The target was the 8-oxo-dGTP pyrophosphatase MutT (NUDIX family) from Sphingomonadales.

Target sequence: MTLTDRLRAALSNRPDMELLAGDHADLARHAATDLTAAAVLIAFTDRPDPGILLTQRAETLRHHAGQVAFPGGRLDPGEDAIAAALREAEEEIALPRAVVELVGAIDPYRTGTRFDITPVVGVVPPDLALVPAEAEVASVFEVPFSFLRDPARHHRASAWWQGAERHYIEIPWNDRRIWGATAAMIVNLSHRLASL

Starting minibinder: SPIMEELKRRFDAALDRAARKEGIAPELVEGGKRMAHDLIEHLGVSSLDDFRLTFYIETPKGTKTFRFDSATSEIVEVN

Folding the sequences together gives this model.
């Protein structure tokens, strides 16, 4: 069974836990048109112990400088999430669209900054010669999914204010911090892929 | 927001005090500050009332759970 087939089969099952939707309660009080549509590419490397490609954002960026993120960005007008994820990955890390074997879009995540992020899952050859676009991306790297899915690697906090409670998840890997929406989407992915 | 910045300053000072007492490594202190700042911003805190943050962090004696309470501006260990 190919990795793509295994991912499609695993994603056809219900998640083993309720997924993190982001700050959905606050967003329920706002019109859906207040959300900015975005997409990210969750690219699994096709090896026996698959990794996921992640980027470190450039330190010079206005927002989220230096954060670890999936390749991705806002949808262009008329663009769907799959097209946006592939375009952004090609722009940010020179990942050719043709080498990406699509699995599908998965459960969206809504940020407190009013983004509606659609994660798009795909499979890529291992050991590609990826090139970060220096204006946006400081580096691109691969993290084993076996590491990312391990709940013992998930560091958690919670904050409470005036009846609202929010959770924070961080996944430290080497000298990097994976946190915020990226960590939340990884946790969701791990629950979606429980049978993998 | 001036309120968010004041709360961040109070948390940072409290974490610095707790770190000296507990021997928390500087890189973990910086990580804790970033985590708390992100949560404060994500919650949209607009007053100093009723903010609490529970977190855990590695110390030389193991991973411990701590709580910051805006009413006291102190970080204390919880079990």
């Amino acid at each position: 069974m190919t990795l793509t087939d295994r991912l499609r089969a695993a994603l056809s099952n219900r998640p083993d836990m309720e997924l993190l939707a982001g700050d959905h309660a606050d967003l329920a009080r706002h019109a859906a048109t207040d959300l900015t549509a975005a997409a990210v590419l969750i690219a699994f490397t096709d090896r026996p112990d698959p990794g996921i490609l992640l980027t470190q954002r450039a330190e010079t960026l206005r927002h989220h400088a230096g954060q670890v993120a999936f390749p991705g960005g806002r949808l262009d007008p008329g663009e769907d999430a799959i097209a946006a994820a592939l375009r952004e990955a090609e722009e940010e890390i020179a990942l050719p669209r043709a080498v990406v074997e699509l699995v599908g879009a998965i459960d969206p995540y809504r940020t407190g900054t009013r983004f509606d992020i659609t994660p798009v899952v795909g499979v890529v050859p291992p050991d590609l010669a990826l090139v970060p676009a220096e204006a946006e991306v400081a580096s691109v790297f691969e993290v084993p999914f076996s590491f990312l899915r391990d709940p013992a690697r998930h560091h958690r906090a919670s904050a409470w204010w005036q009846g609202a409670e929010r959770h924070y998840i961080e996944i430290p890997w080497n000298d990097r911090r994976i946190w915020g929406a990226t960590a939340a989407m990884i946790v969701n992915l791990s629950h979606r892929l429980a049978s993998l | 927001s001036p309120i968010m910045e004041e709360l961040k300053r109070r948390f940072d000072a409290a974490l610095d005090r707790a770190a000296r007492k507990e021997g928390i490594a500087p890189e973990l202190v910086e990580g804790g500050k970033r985590m708390a700042h992100d949560l404060i911003e994500h919650l949209g805190v607009s007053s100093l009332d009723d903010f609490r943050l529970t977190f855990y962090i590695e110390t030389p004696k193991g991973t411990k759970t701590f709580r910051f309470d805006s009413a006291t501006s102190e970080i204390v260990e919880v079990n």

All structures and outcomes here were computed rather than measured, with each effect based on how a structure prediction model rated the interface.

## Candidate 1: V45I

V45I left predicted affinity about the same as that of the starting design, the first template. Val45, in a binder loop, rested against the target's Trp161. Isoleucine, also branched and hydrophobic but one carbon larger, did likewise.

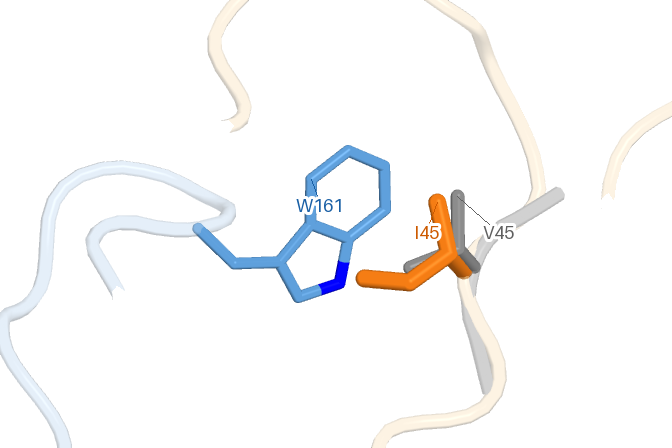
V45I beside target Trp161, with the old side chain gray, the new one orange and the target blue. Only one of the repeated predictions is pictured each time, with dashes for its possible hydrogen bonds; only those that persist from model to model count as bonds in the text.

## Candidate 2: D49S

Predicted affinity held steady with D49S. The binder's loop lost a backbone hydrogen bond from Asp49 to target Trp161, and serine found no stable partner. Nearby, binder Ser47 settled against the same tryptophan, perhaps compensating.

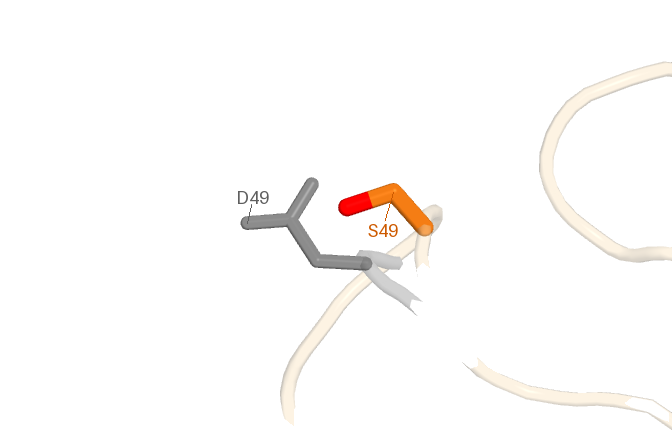
D49S, with no target residue close enough to be drawn.

## Candidate 3: V45M/L53Q

V45M/L53Q lowered predicted affinity. In the template, Val45 lay against target Trp161, while Leu53, on the binder's first strand, grazed target Ser158 and Ala159. The variant could not be placed reliably, so its contacts could not show which mutation was responsible.

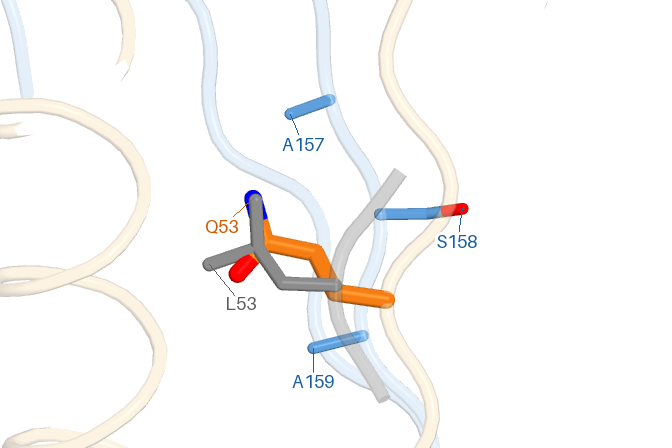
L53Q near target Ala157, Ser158 and Ala159.

## Candidate 4: L39M/V45S

With L39M/V45S, predicted affinity was lower. Leu39, on the binder's second helix, had nestled against target Ala159, Arg166 and Tyr168, and Val45 against Trp161. No dependable pose emerged. Methionine's flexibility or serine's small polar side chain may have weakened this packing.

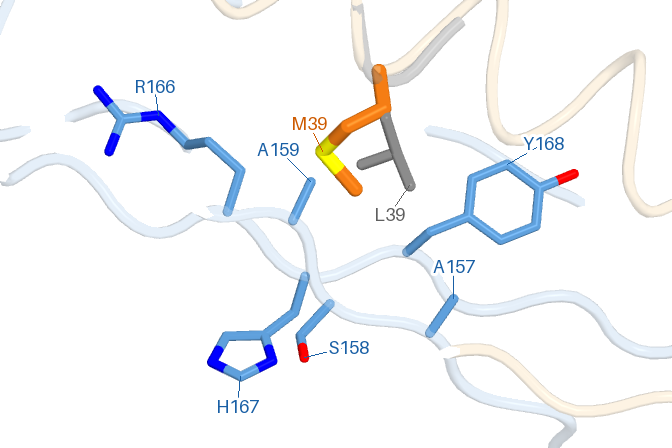
L39M overlaid on the template's pose, near target Ala159, Arg166 and Tyr168.

## Candidate 5: S47T

S47T made little difference to predicted affinity. Ser47 in the binder's loop only brushed target Trp161 and Gln162. Threonine, with its extra methyl group, sat more fully against Trp161, but this brought no evident benefit.

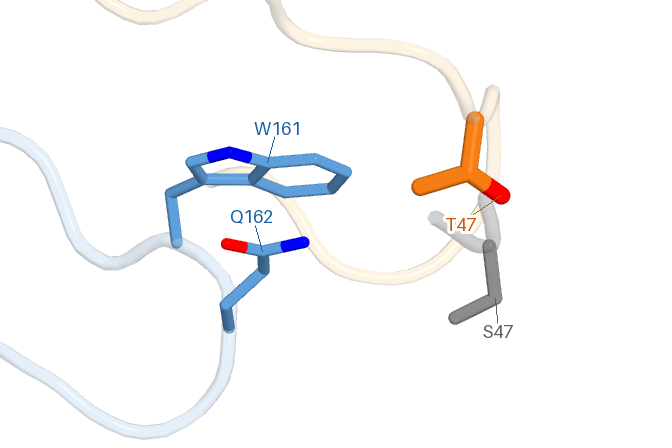
S47T beside target Trp161 and Gln162.

## Candidate 6: V45W

V45W gave lower predicted affinity. Where the binder's compact valine had met target Trp161, tryptophan left no convincing bound arrangement. Aromatic rings can stack well, but this loop position probably lacked room for one so large.

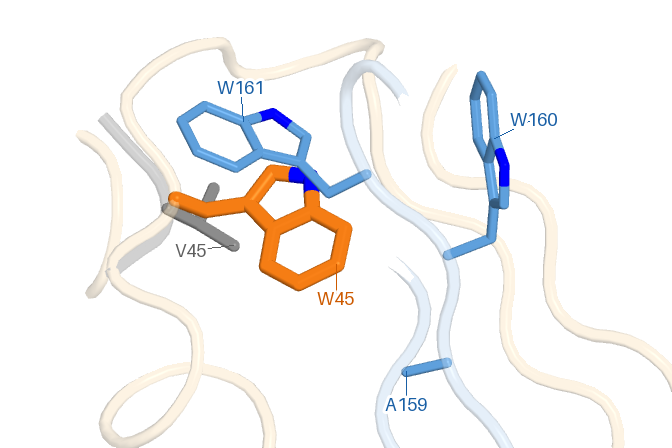
V45W overlaid on the template's pose, near target Ala159, Trp160 and Trp161.

## Candidate 7: L39F/D50S

Predicted affinity was essentially unchanged by L39F/D50S. The binder's Phe39 kept leucine's partners and also reached target Ala157, Ser158 and His167. Ser50, like the aspartate before it, only skimmed target Trp160 and Trp161. Broader contact did not make the pair an improvement.

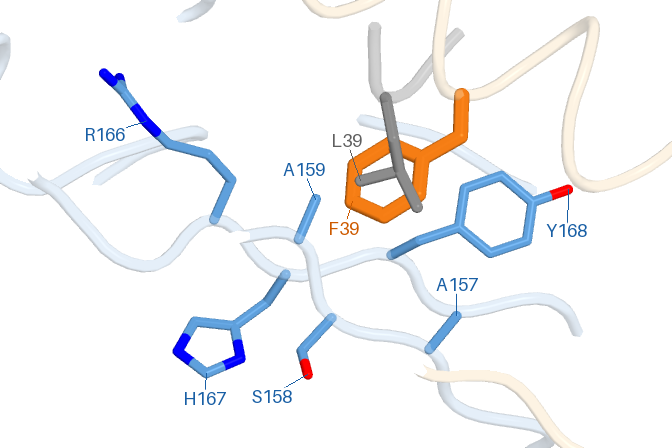
L39F among target Ala157, Ser158, Ala159, Arg166, His167 and Tyr168.

## Candidate 8: L43W/V45F

The L43W/V45F pair came out lower in predicted affinity. Binder Leu43, on the second helix, had touched target Ala159, Ala164 and Arg166, close to where Val45 met Trp161. The variant's placement was uncertain. Crowding would fit the V45W result, although neither of these mutations was tested alone.

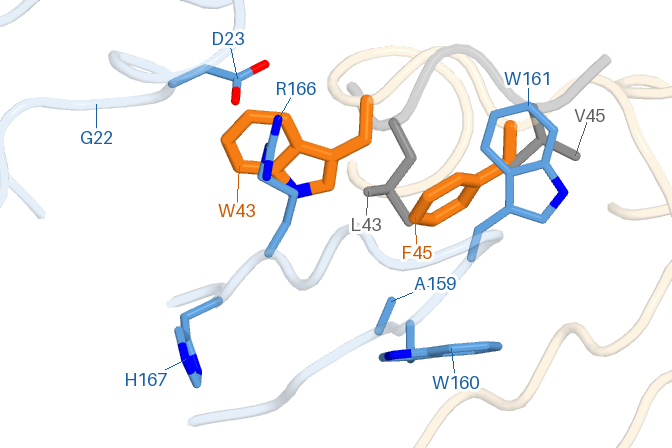
L43W/V45F overlaid on the template's pose, near target Ala159, Trp161 and Arg166.

## Candidate 9: L43Q

L43Q kept predicted affinity level. Glutamine on the binder's helix still leaned on target Arg166 but gave up leucine's contacts with Ala159 and Ala164, suggesting that those small hydrophobic contacts contributed little.

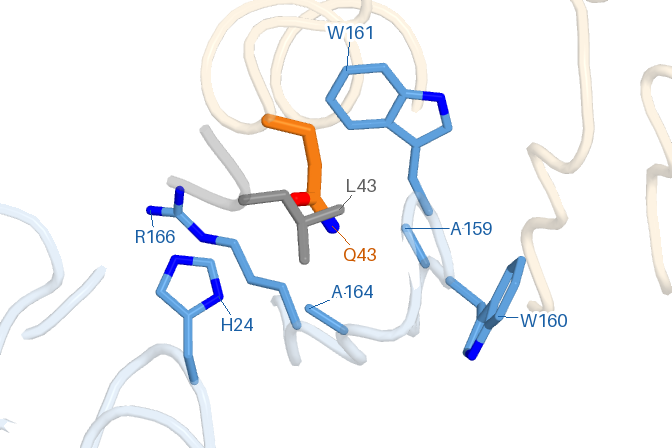
L43Q near target Ala159, Ala164 and Arg166.

## Candidate 10: D50E

After D50E, predicted affinity was much the same. Glutamate kept the negative charge and was long enough to lie against target Trp161, which aspartate had hardly reached. Meanwhile, binder Leu39 lost touch with target Ala159. The starting design remained the template.

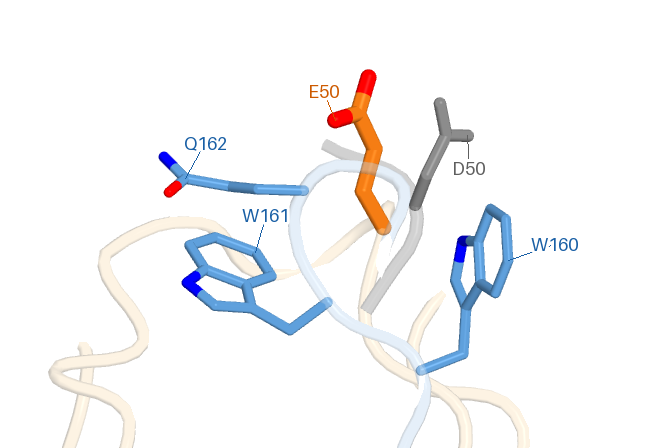
D50E beside target Trp160, Trp161 and Gln162.

## Candidate 11: M35F/S46D

M35F/S46D gave far higher predicted affinity and became the template. On the binder's second helix, Met35 had contacted target Ala157 and Tyr168. Phe35 kept Ala157 and exchanged Tyr168 for Arg177 and Trp179, whose flat side-chain groups can suit an aromatic ring. In the loop, Asp46 largely withdrew from target Trp161, where serine had rested.

The whole binder shifted, bringing its Glu27, Asp38 and Leu39 against target Asp175, Gln67 and Trp179, respectively. Binder Arg34 also moved away from the like charge of target Arg177. Better packing and less repulsion may both have helped, but neither mutation can take the credit alone.

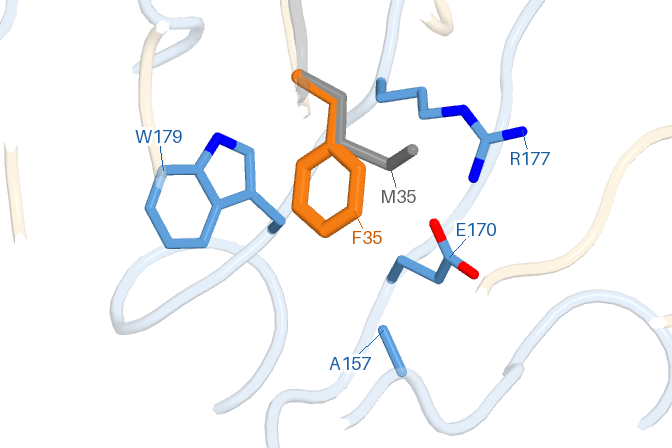
M35F in the new pose, with target Ala157, Glu170, Arg177 and Trp179.

## Candidate 12: F35Q

F35Q roughly matched the new template in predicted affinity. Glutamine lost the ring's packing and only grazed target Ala157, Glu170 and Arg177. However, binder Asp38 gained a salt bridge to Arg177, and binder Tyr56 a hydrogen bond to Glu170. These polar contacts may have offset the loss. The template kept Phe35, though the ring appeared dispensable.

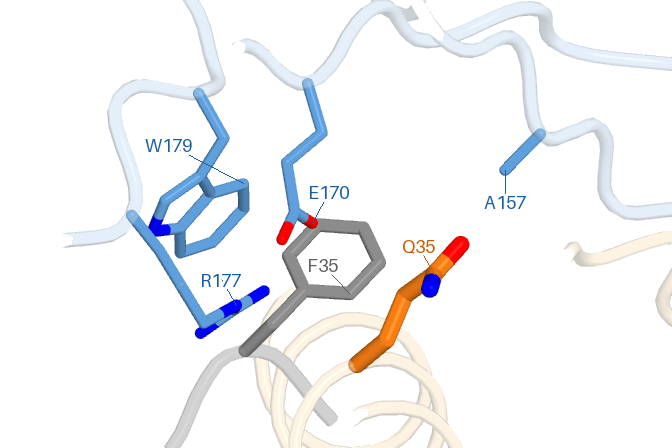
F35Q among target Ala157, Glu170, Arg177 and Trp179.

## Candidate 13: T54Q

Predicted affinity hardly moved with T54Q. Thr54, on the binder's first strand, formed a backbone-to-backbone hydrogen bond with target Ser158. Glutamine preserved it and added contact with target Trp160, which lost its hydrogen bond to binder Asp50. Strand pairing relies on the main chain, which probably explains the tolerance.

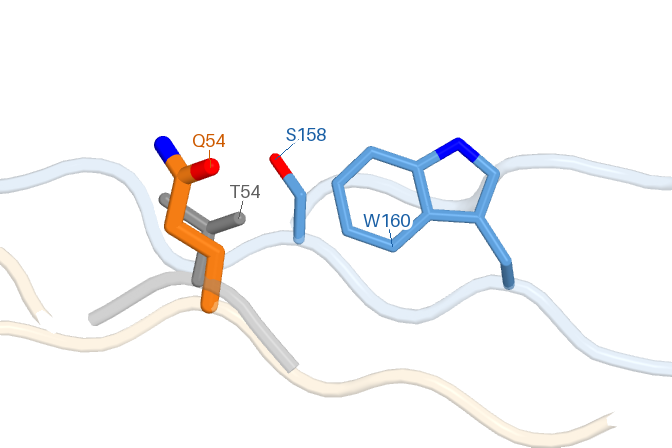
T54Q beside target Ser158 and Trp160.

## Candidate 14: L39I

L39I produced higher predicted affinity and was carried forward. Isoleucine met the same target residues as leucine, Tyr168 and Trp179, but branches closer to the backbone and may have adjusted how the helix sat.

Elsewhere, binder Phe35, Tyr56 and Glu58 gained contacts with target Glu170, Arg177 and Pro172, respectively. Binder Glu27 left target Asp175, and Tyr56 lost both its contact with target Arg156 and a backbone hydrogen bond to Glu170.

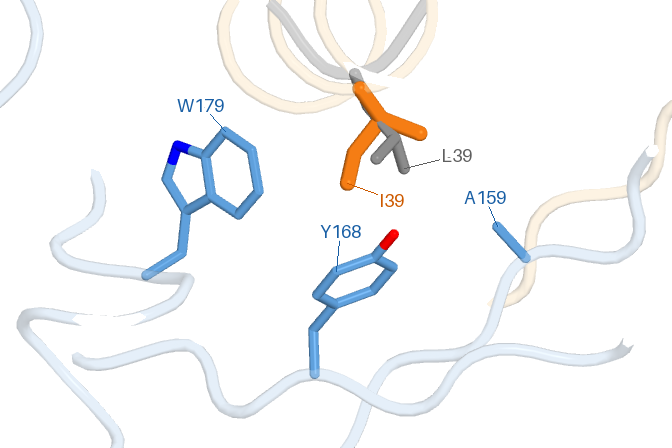
L39I near target Ala159, Tyr168 and Trp179.

## Candidate 15: I57M

Predicted affinity was higher with I57M, which joined the template. Both side chains at this binder strand position made only glancing contact with target Arg177, so local packing did not explain the gain.

The effect may have been indirect. Binder Arg34 traded a salt bridge with target Glu59 for hydrogen bonds to target Gln56 and the backbone of Asp175. Binder Glu30 also reached Asp175, while binder Tyr56 stopped packing against target Glu170 and Arg177.

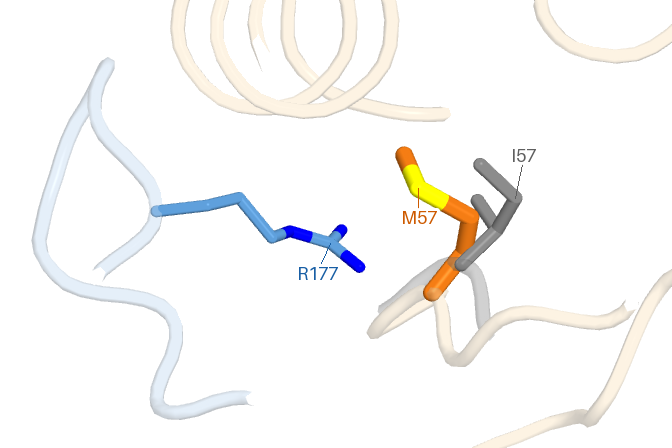
I57M beside target Arg177.

## Candidate 16: V45M

V45M alone left predicted affinity about where it was. Methionine kept valine's contact with target Trp161, although binder Leu43 lost its backbone hydrogen bond to that residue. This tolerance points to L53Q as the likelier problem in candidate 3, though the template had since changed.

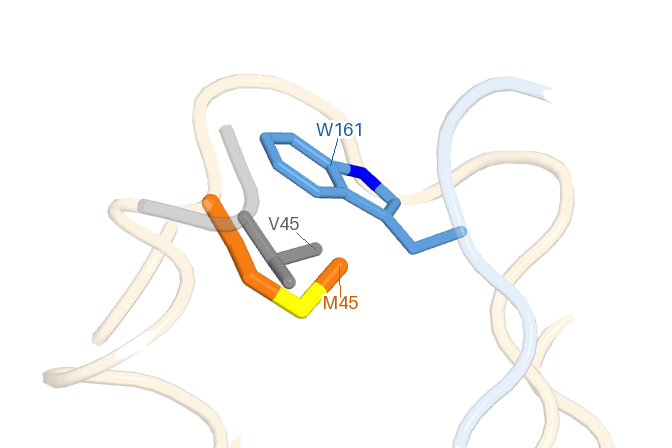
V45M beside target Trp161.

## Candidate 17: E27Y

E27Y had no clear effect on predicted affinity. In this template, Glu27 on the binder's second helix was back against target Asp175. Tyrosine kept that contact, added target Asn174 and removed a negative charge beside an acidic residue, all without apparent advantage.

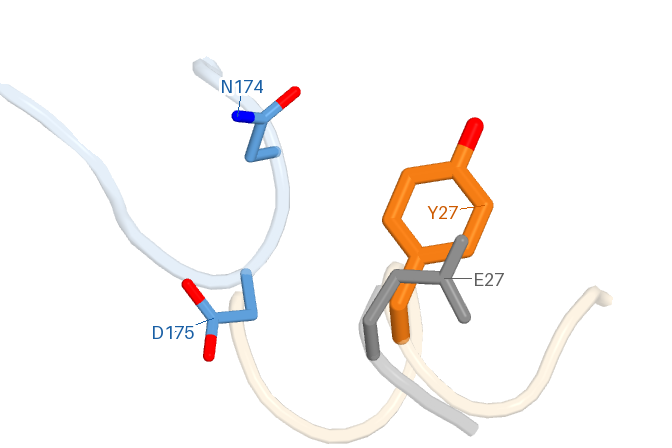
E27Y beside target Asn174 and Asp175.

## What this target wants from a binder

The best design carried M35F/L39I/S46D/I57M, and its predicted affinity was far higher than the starting design's.

Final sequence: SPIMEELKRRFDAALDRAARKEGIAPELVEGGKRFAHDIIEHLGVDSLDDFRLTFYMETPKGTKTFRFDSATSEIVEVN

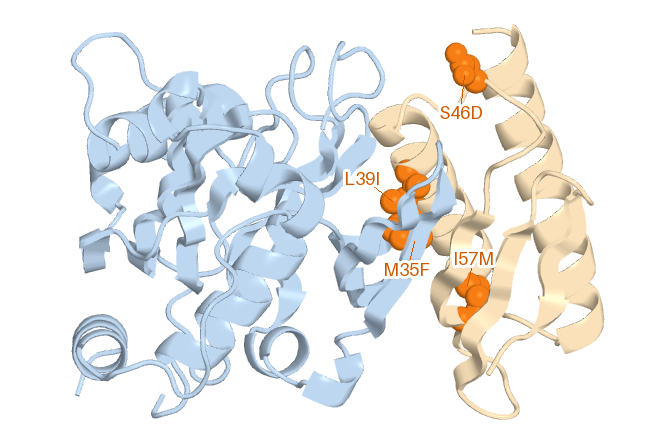
The final complex, with the target pale blue, the binder pale orange and the M35F/L39I/S46D/I57M side chains as orange spheres.

The predictions favored a helix covering the target's Tyr168 and Trp179. Binder Ile39 and His42 touched both rings, Asp38 hydrogen-bonded to Trp179, and Phe35 lay against Trp179 and neighbouring Arg177. Isoleucine outranked leucine at position 39, while position 35 accepted either phenylalanine or glutamine. Further along the helix, Arg34 supplied hydrogen bonds to target Gln56 and Asp175.

The modelled interface also relied on strand pairing, with the backbones of binder Arg52 and Thr54 bonded to target Trp160 and Ser158. Methionine was favored over isoleucine at binder position 57 despite little direct contact, and keeping Leu53 hydrophobic beside target Ala159 looked prudent.

Around target Trp161, the predictions favored a moderately sized hydrophobic side chain at binder position 45: valine, isoleucine or methionine. Every candidate with an aromatic residue or serine there had lower predicted affinity, so these look best avoided, although only tryptophan was tested alone. Adding contact with Trp161 from binder positions 47 or 50 brought no predicted gain.